Side-chain replacements in a minibinder against the ribonuclease P protein

The target was the protein component of ribonuclease P from Escherichia coli O6:H1.

Target sequence: MVKLAFPRELRLLTPSQFTFVFQQPQRAGTPQITILGRLNSLGHPRIGLTVAKKNVRRAHERNRIKRLTRESFRLRQHELPAMDFVVVAKKGVADLDNRALSEALEKLWRRHCRLARGP

Starting binder sequence: GNIPLYSLKEVLETFYTRFGIPLSEKELLESGVIIEDFELGDRPMKAGLFIEDNKAYFDILSPKGEVALRMVVNLQ

Predicted starting complex, target first:
Amino acid sequence: MVKLAFPRELRLLTPSQFTFVFQQPQRAGTPQITILGRLNSLGHPRIGLTVAKKNVRRAHERNRIKRLTRESFRLRQHELPAMDFVVVAKKGVADLDNRALSEALEKLWRRHCRLARGP
Amino acid sequence: GNIPLYSLKEVLETFYTRFGIPLSEKELLESGVIIEDFELGDRPMKAGLFIEDNKAYFDILSPKGEVALRMVVNLQ
């Protein structure tokens, strides 16, 4: 059984690691949420999130978005390309219920897989 | 290397892409300074956009406003 843990090696932690993605991102998104991606040399994916407080004012909603996003990544970690991903919360994301947010994230993860394979 | 050359539209689009915060040209030109609270992962930080001397600075700032990382572009 492949492990589905979420250790620190799977996380972007520093501004420099986030900016690596920001400099040259592959993009997939909905009006409420974007996943930016950039190929790394680590042999496994990593994830970070950016959540502006003006987009999601309540702390428990920011935590819900982070939890669902991390969970969707954790469960797919062995199917994703070796990319560093930054998930960007946009206006309206907190209005999505858990199912709608999870479905949106699943669609975006699949889009990144297709884009990483090329045409 | 060389500092990239951006239009004002590209500056606004870049800030939106990175932080999810839409800005108008009017907002940016009136102040030249945009600072917004955000969380970088679980870390409280600030997103900064500064216009000075025909350059735009995209900053990730500490909660106290100190520059943790800066990217610069030239303005068209």

All structures and binding outcomes here were computed predictions, and none was checked by experiment.

Trial 1 put serine in place of Phe19, tryptophan in place of Gly20 and tyrosine in place of Phe38. With these replacements, predicted binding fell far below that of the template, meaning the best design so far, here the starting binder. The binder's Gly20 backbone had hydrogen-bonded to target Asn55, and its Phe38 had rested on target Thr50 and Ala52, while its Phe19 made only glancing contact. The variant could not be placed reliably, so the cause remained unclear.

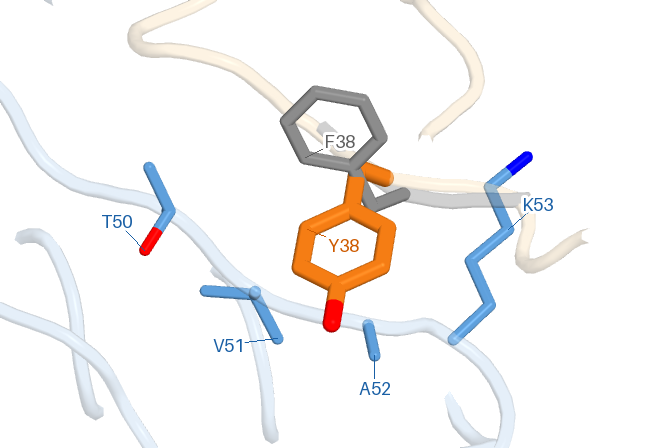
Tyrosine in place of Phe38, with the old side chain gray, the new one orange and target Thr50, Val51, Ala52 and Lys53 blue. Here and below, any dashes link polar atoms that lie close in one sampled model; the text counts only contacts that most of the models share.

Trial 2 put tyrosine in place of Glu39, aspartate in place of Gly41 and threonine in place of Met71. What this did to predicted binding was weaken it greatly. Binder Glu39 had formed salt bridges with target Arg62 and Lys66, and the binder's backbone at 39 and 41 had paired with target Val51 and Leu49. The binder now sat differently, with its Tyr39 against target Arg8 and Leu13 and neither of the other new residues in steady contact.

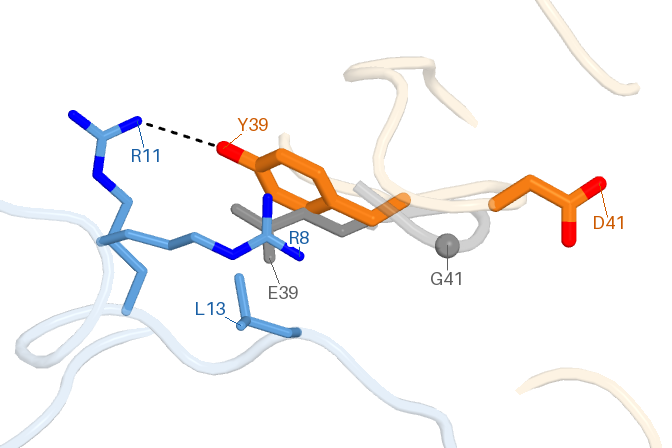
Tyrosine in place of Glu39 and aspartate in place of Gly41, with the old binder overlaid on the new pose and target Arg8, Arg11 and Leu13 drawn.

Trial 3 put isoleucine in place of Phe38, tyrosine in place of Met45 and tyrosine in place of Phe58. These probably improved binding, by the prediction, and the variant became the template. Binder Tyr45 lay against target Pro15, which methionine had only grazed, and aromatic rings generally stack well on proline. Binder Ile38 kept target Ala52 but gave up Thr50, now covered by binder Leu40, while Tyr58 made no lasting contact with the target. No single replacement could be credited.

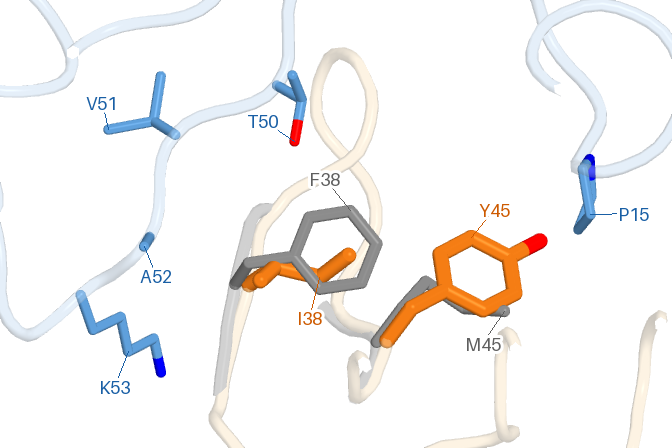
Isoleucine in place of Phe38 and tyrosine in place of Met45, with target Pro15, Thr50 and Ala52.

Trial 4 put leucine in place of Arg18, phenylalanine in place of Ile38 and methionine in place of Tyr45. When these were made, predicted binding stayed about level, and the template was kept. Binder Leu18 leaned on target Phe22 as arginine had. The other two replacements restored the starting residues and their contacts, casting doubt on whether those positions alone explained the previous gain.

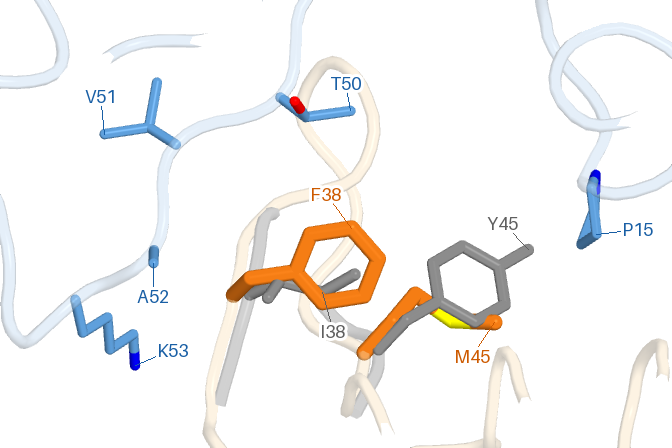
Phenylalanine in place of Ile38 and methionine in place of Tyr45, with target Pro15, Thr50 and Ala52.

Trial 5 put leucine in place of Arg18, glutamate in place of Asp37 and serine in place of Gly41. Their effect was to weaken predicted binding sharply. Binder Glu37 gained a salt bridge to target Lys53, and binder Ser41 added hydrogen bonds to the backbone of target Leu12 and Leu49. However, the binder's first helix lost its contacts with target Arg27, Leu36 and Lys90, which may have outweighed those additions.

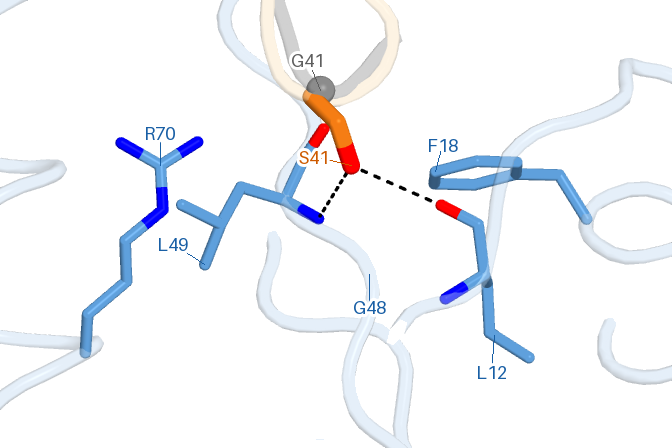
Serine in place of Gly41, with target Leu12, Gly48 and Leu49.

Trial 6 put glutamate in place of Tyr16, phenylalanine in place of Arg18 and threonine in place of Gly20. These were predicted to impair binding severely. The original residues had touched target Lys90, Phe22 and Asn55, respectively. Glycine allows backbone turns that threonine resists, so the loop after the binder's first helix may have been strained, but no dependable pose emerged to show it.

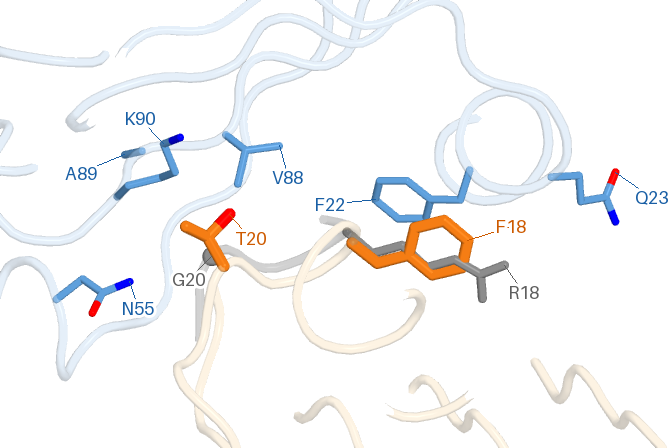
Threonine in place of Gly20 and phenylalanine in place of Arg18, with target Phe22, Asn55 and Lys90.

Trial 7 put phenylalanine in place of Ile38, serine in place of Gly41 and phenylalanine in place of Leu69. With these in the binder, predicted binding went down. Binder Phe38 regained target Thr50, and the serine again added hydrogen bonds. Binder Leu69 had touched target Pro15, Ser16 and Thr19, whereas phenylalanine reached only Thr19, a contact that binder Met71 lost. The larger ring may have fitted that target helix poorly, though the serine also remained suspect.

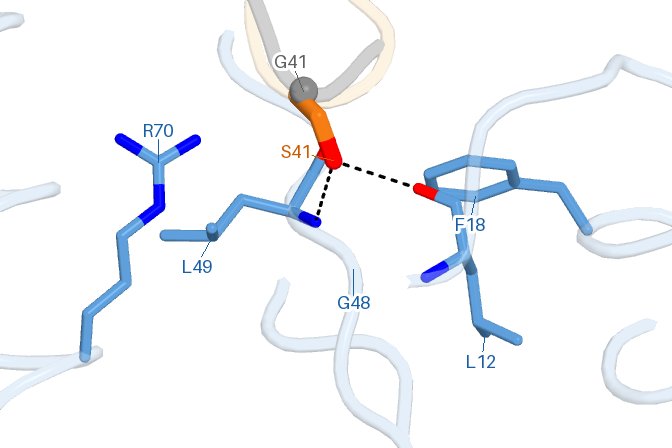
Serine in place of Gly41, with target Leu12, Phe18, Leu49 and Arg70.

Trial 8 put threonine in place of Ile21, tyrosine in place of Glu39 and glutamate in place of Asp42. What they did to modelled binding was weaken it greatly. Binder Thr21 gained a hydrogen bond to target Lys54. Binder Tyr39 kept the backbone pairing and hydrogen-bonded to target Arg62 but could form no salt bridge, and binder Glu42 bridged only to target Arg70. Losing charge pairing with target Arg62 and Lys66 was a plausible cause.

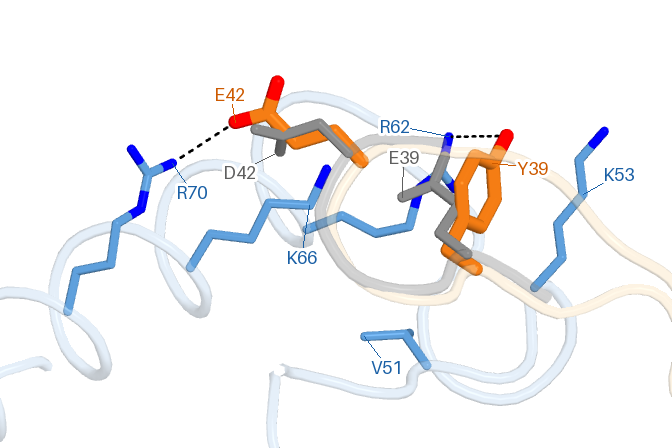
Tyrosine in place of Glu39 and glutamate in place of Asp42, with target Arg62, Lys66 and Arg70.

Trial 9 put glutamine in place of Glu36, histidine in place of Ile38 and methionine in place of Leu40. The set was expected to impair binding heavily. Binder Gln36 made a hydrogen bond to target Lys54 where there had been a salt bridge. Binder His38 set a polar ring against nonpolar target Ala52, and binder Met40 kept target Phe18 while trading Thr50 for Pro15. Any of these could have contributed.

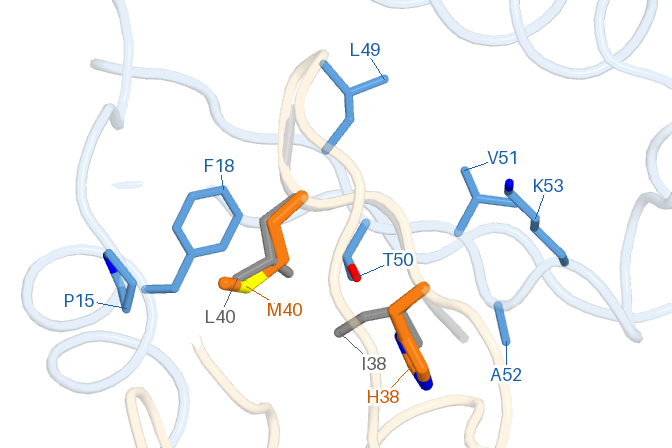
Methionine in place of Leu40 and histidine in place of Ile38, with target Pro15, Phe18, Thr50 and Ala52.

Trial 10 put leucine in place of Ile3, alanine in place of Leu69 and serine in place of Val73. Once these were made, predicted binding went up, and the variant became the template. Binder Ala69 touched only target Pro15, while positions 3 and 73 had no steady hold on the target. Target Phe22 gained a contact with binder Met71 and a hydrogen bond from binder Arg18 to its backbone. The small alanine may have let the binder settle closer, although its effect was not isolated.

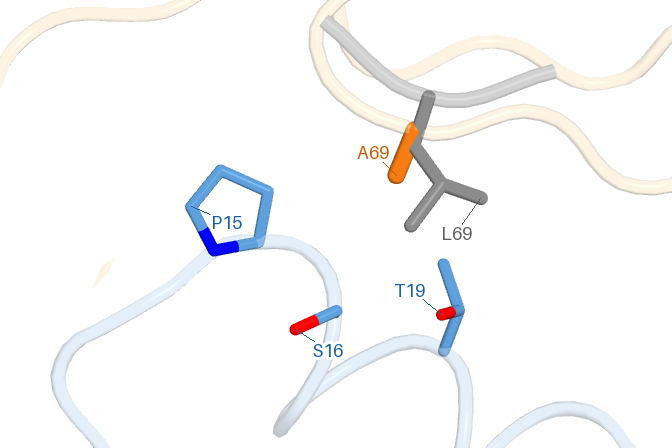
Alanine in place of Leu69, with target Pro15, Ser16 and Thr19.

Trial 11 put proline in place of Asp37, lysine in place of Glu52 and glutamate in place of Asn74. Their effect was to leave predicted binding roughly as it was, and none was carried forward. Binder Pro37 preserved both the packing and the backbone hydrogen bond with target Lys53, presumably bonding through its carbonyl, since proline lacks an amide hydrogen. The other two positions had no regular partner on the target.

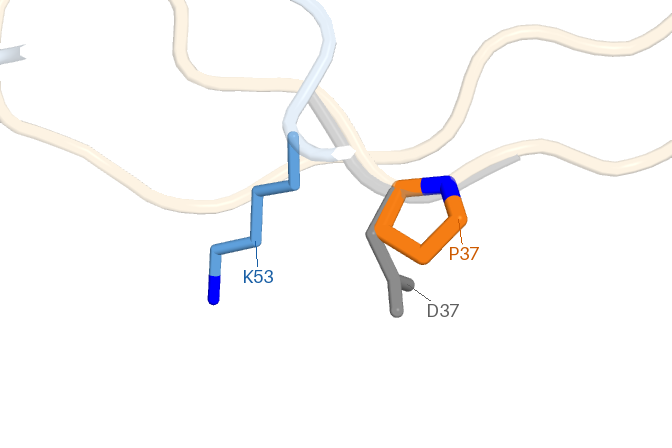
Proline in place of Asp37, with target Lys53.

Trial 12 put glutamine in place of Tyr16, lysine in place of Glu36 and aspartate in place of Leu40. These were predicted to damage binding badly, and the resulting pose was uncertain. Binder Glu36 had paired with target Lys54, which a lysine would tend to repel. Binder Leu40 had covered target Phe18 and Thr50, where burying an aspartate would likely be costly.

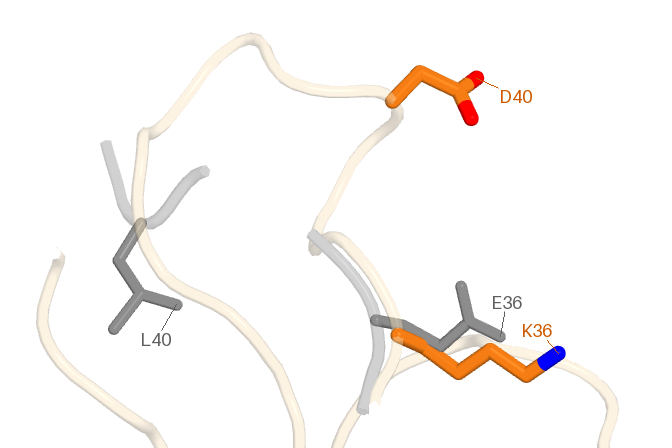
Aspartate in place of Leu40 and lysine in place of Glu36, with the old binder overlaid on the new pose and no target residue near enough to draw.

Trial 13 put serine in place of Gly1, valine in place of Arg18 and proline in place of Asp37. With these replacements, computed binding dropped steeply. Binder Val18 lay on target Val88 instead of Phe22, binder Pro37 only brushed target Lys53, and binder Tyr16, Phe19 and Gly20 all lost contacts. Since the proline had been tolerated before and position 1 made no steady contact, suspicion fell on valine, whose branched side chain suits helices poorly.

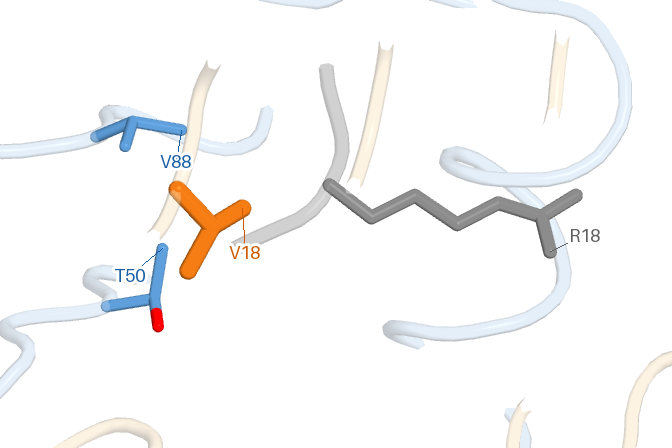
Valine in place of Arg18, with the old binder overlaid on the new pose and target Thr50 and Val88 drawn.

Trial 14 put aspartate in place of Tyr16, tyrosine in place of Gly41 and glutamate in place of Asp42. What this did to predicted binding was leave it about the same, so the template stood. Binder Asp16 lost target Lys90, and binder Glu42 lost the salt bridges to target Lys66 and Arg70. Binder Tyr41 may have compensated, keeping the backbone bonds while lying against target Gly48, Leu49 and Lys66. Size alone therefore could not explain the earlier setbacks involving position 41.

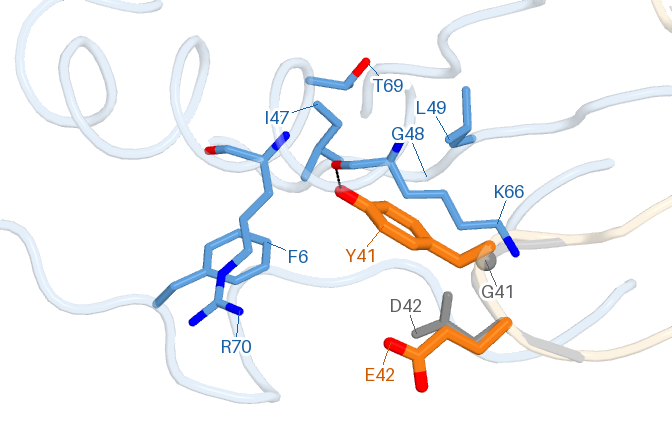
Tyrosine in place of Gly41 and glutamate in place of Asp42, with target Gly48, Leu49, Lys66 and Arg70.

Trial 15 put lysine in place of Ser31, proline in place of Asp37 and glutamate in place of Asn74. These probably improved binding slightly, as modelled, and the variant became the template. Binder Pro37 again held target Lys53, and the other new residues had no stable target contact. The contacts did not explain the small gain.

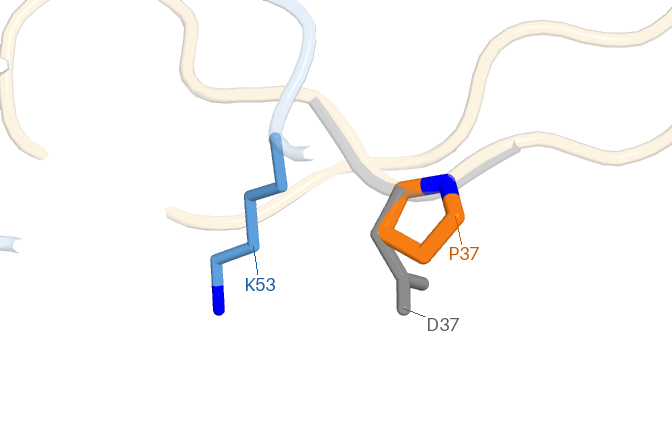
Proline in place of Asp37, with target Lys53.

Trial 16 put glutamine in place of Tyr16, aspartate in place of Gly20 and valine in place of Tyr45. When these were made, predicted binding fell sharply, and no trustworthy pose remained. The binder's tyrosines had rested on target Lys90 and Pro15, and its glycine had bonded to target Asn55. Every variant lacking Gly20 had ended this way, though always with other replacements present.

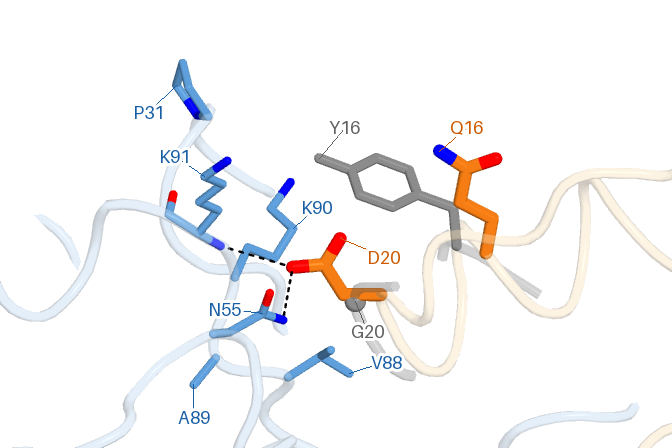
Aspartate in place of Gly20 and glutamine in place of Tyr16, with target Pro31, Asn55 and Lys90.

The best design was the template from trial 15, which combined the replacements of trials 3, 10 and 15. Its interface was modelled with confidence, and its predicted binding was far better than that of the starting binder.

Final binder sequence: GNLPLYSLKEVLETFYTRFGIPLSEKELLEKGVIIEPIELGDRPYKAGLFIEDNKAYYDILSPKGEVAARMVSELQ

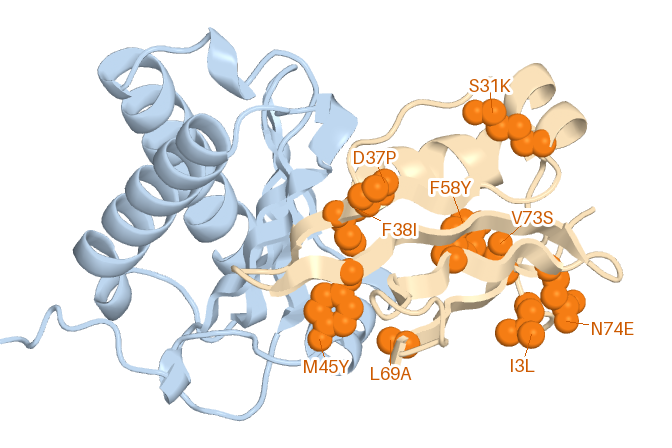
The whole final complex, with the target pale blue, the binder pale orange and the side chains that differ from the start as orange spheres.

The predictions favored a binder whose backbone at positions 37, 39 and 41 paired with target Lys53, Val51 and Leu49. Around that stretch they favored acidic binder residues, with Glu36 facing target Lys54, Glu39 facing target Arg62 and Lys66, and Asp42 facing target Lys66 and Arg70. Between the acids, nonpolar side chains suited the site: isoleucine or phenylalanine at 38 on target Ala52, and leucine at 40 on target Phe18. Elsewhere in the binder, the preferred designs had Tyr45 and a small Ala69 on target Pro15, Arg18 and Met71 on target Phe22, and Gly20 beside target Asn55.

The predictions argued against removing the negative charge at binder position 36 or 39, putting a charge at 40, enlarging 69, placing valine at 18 or replacing Gly20. Added hydrogen bonds, such as those from serine at 41, were no guarantee of better predicted binding. Because the replacements always came in groups, each of these preferences remained an inference.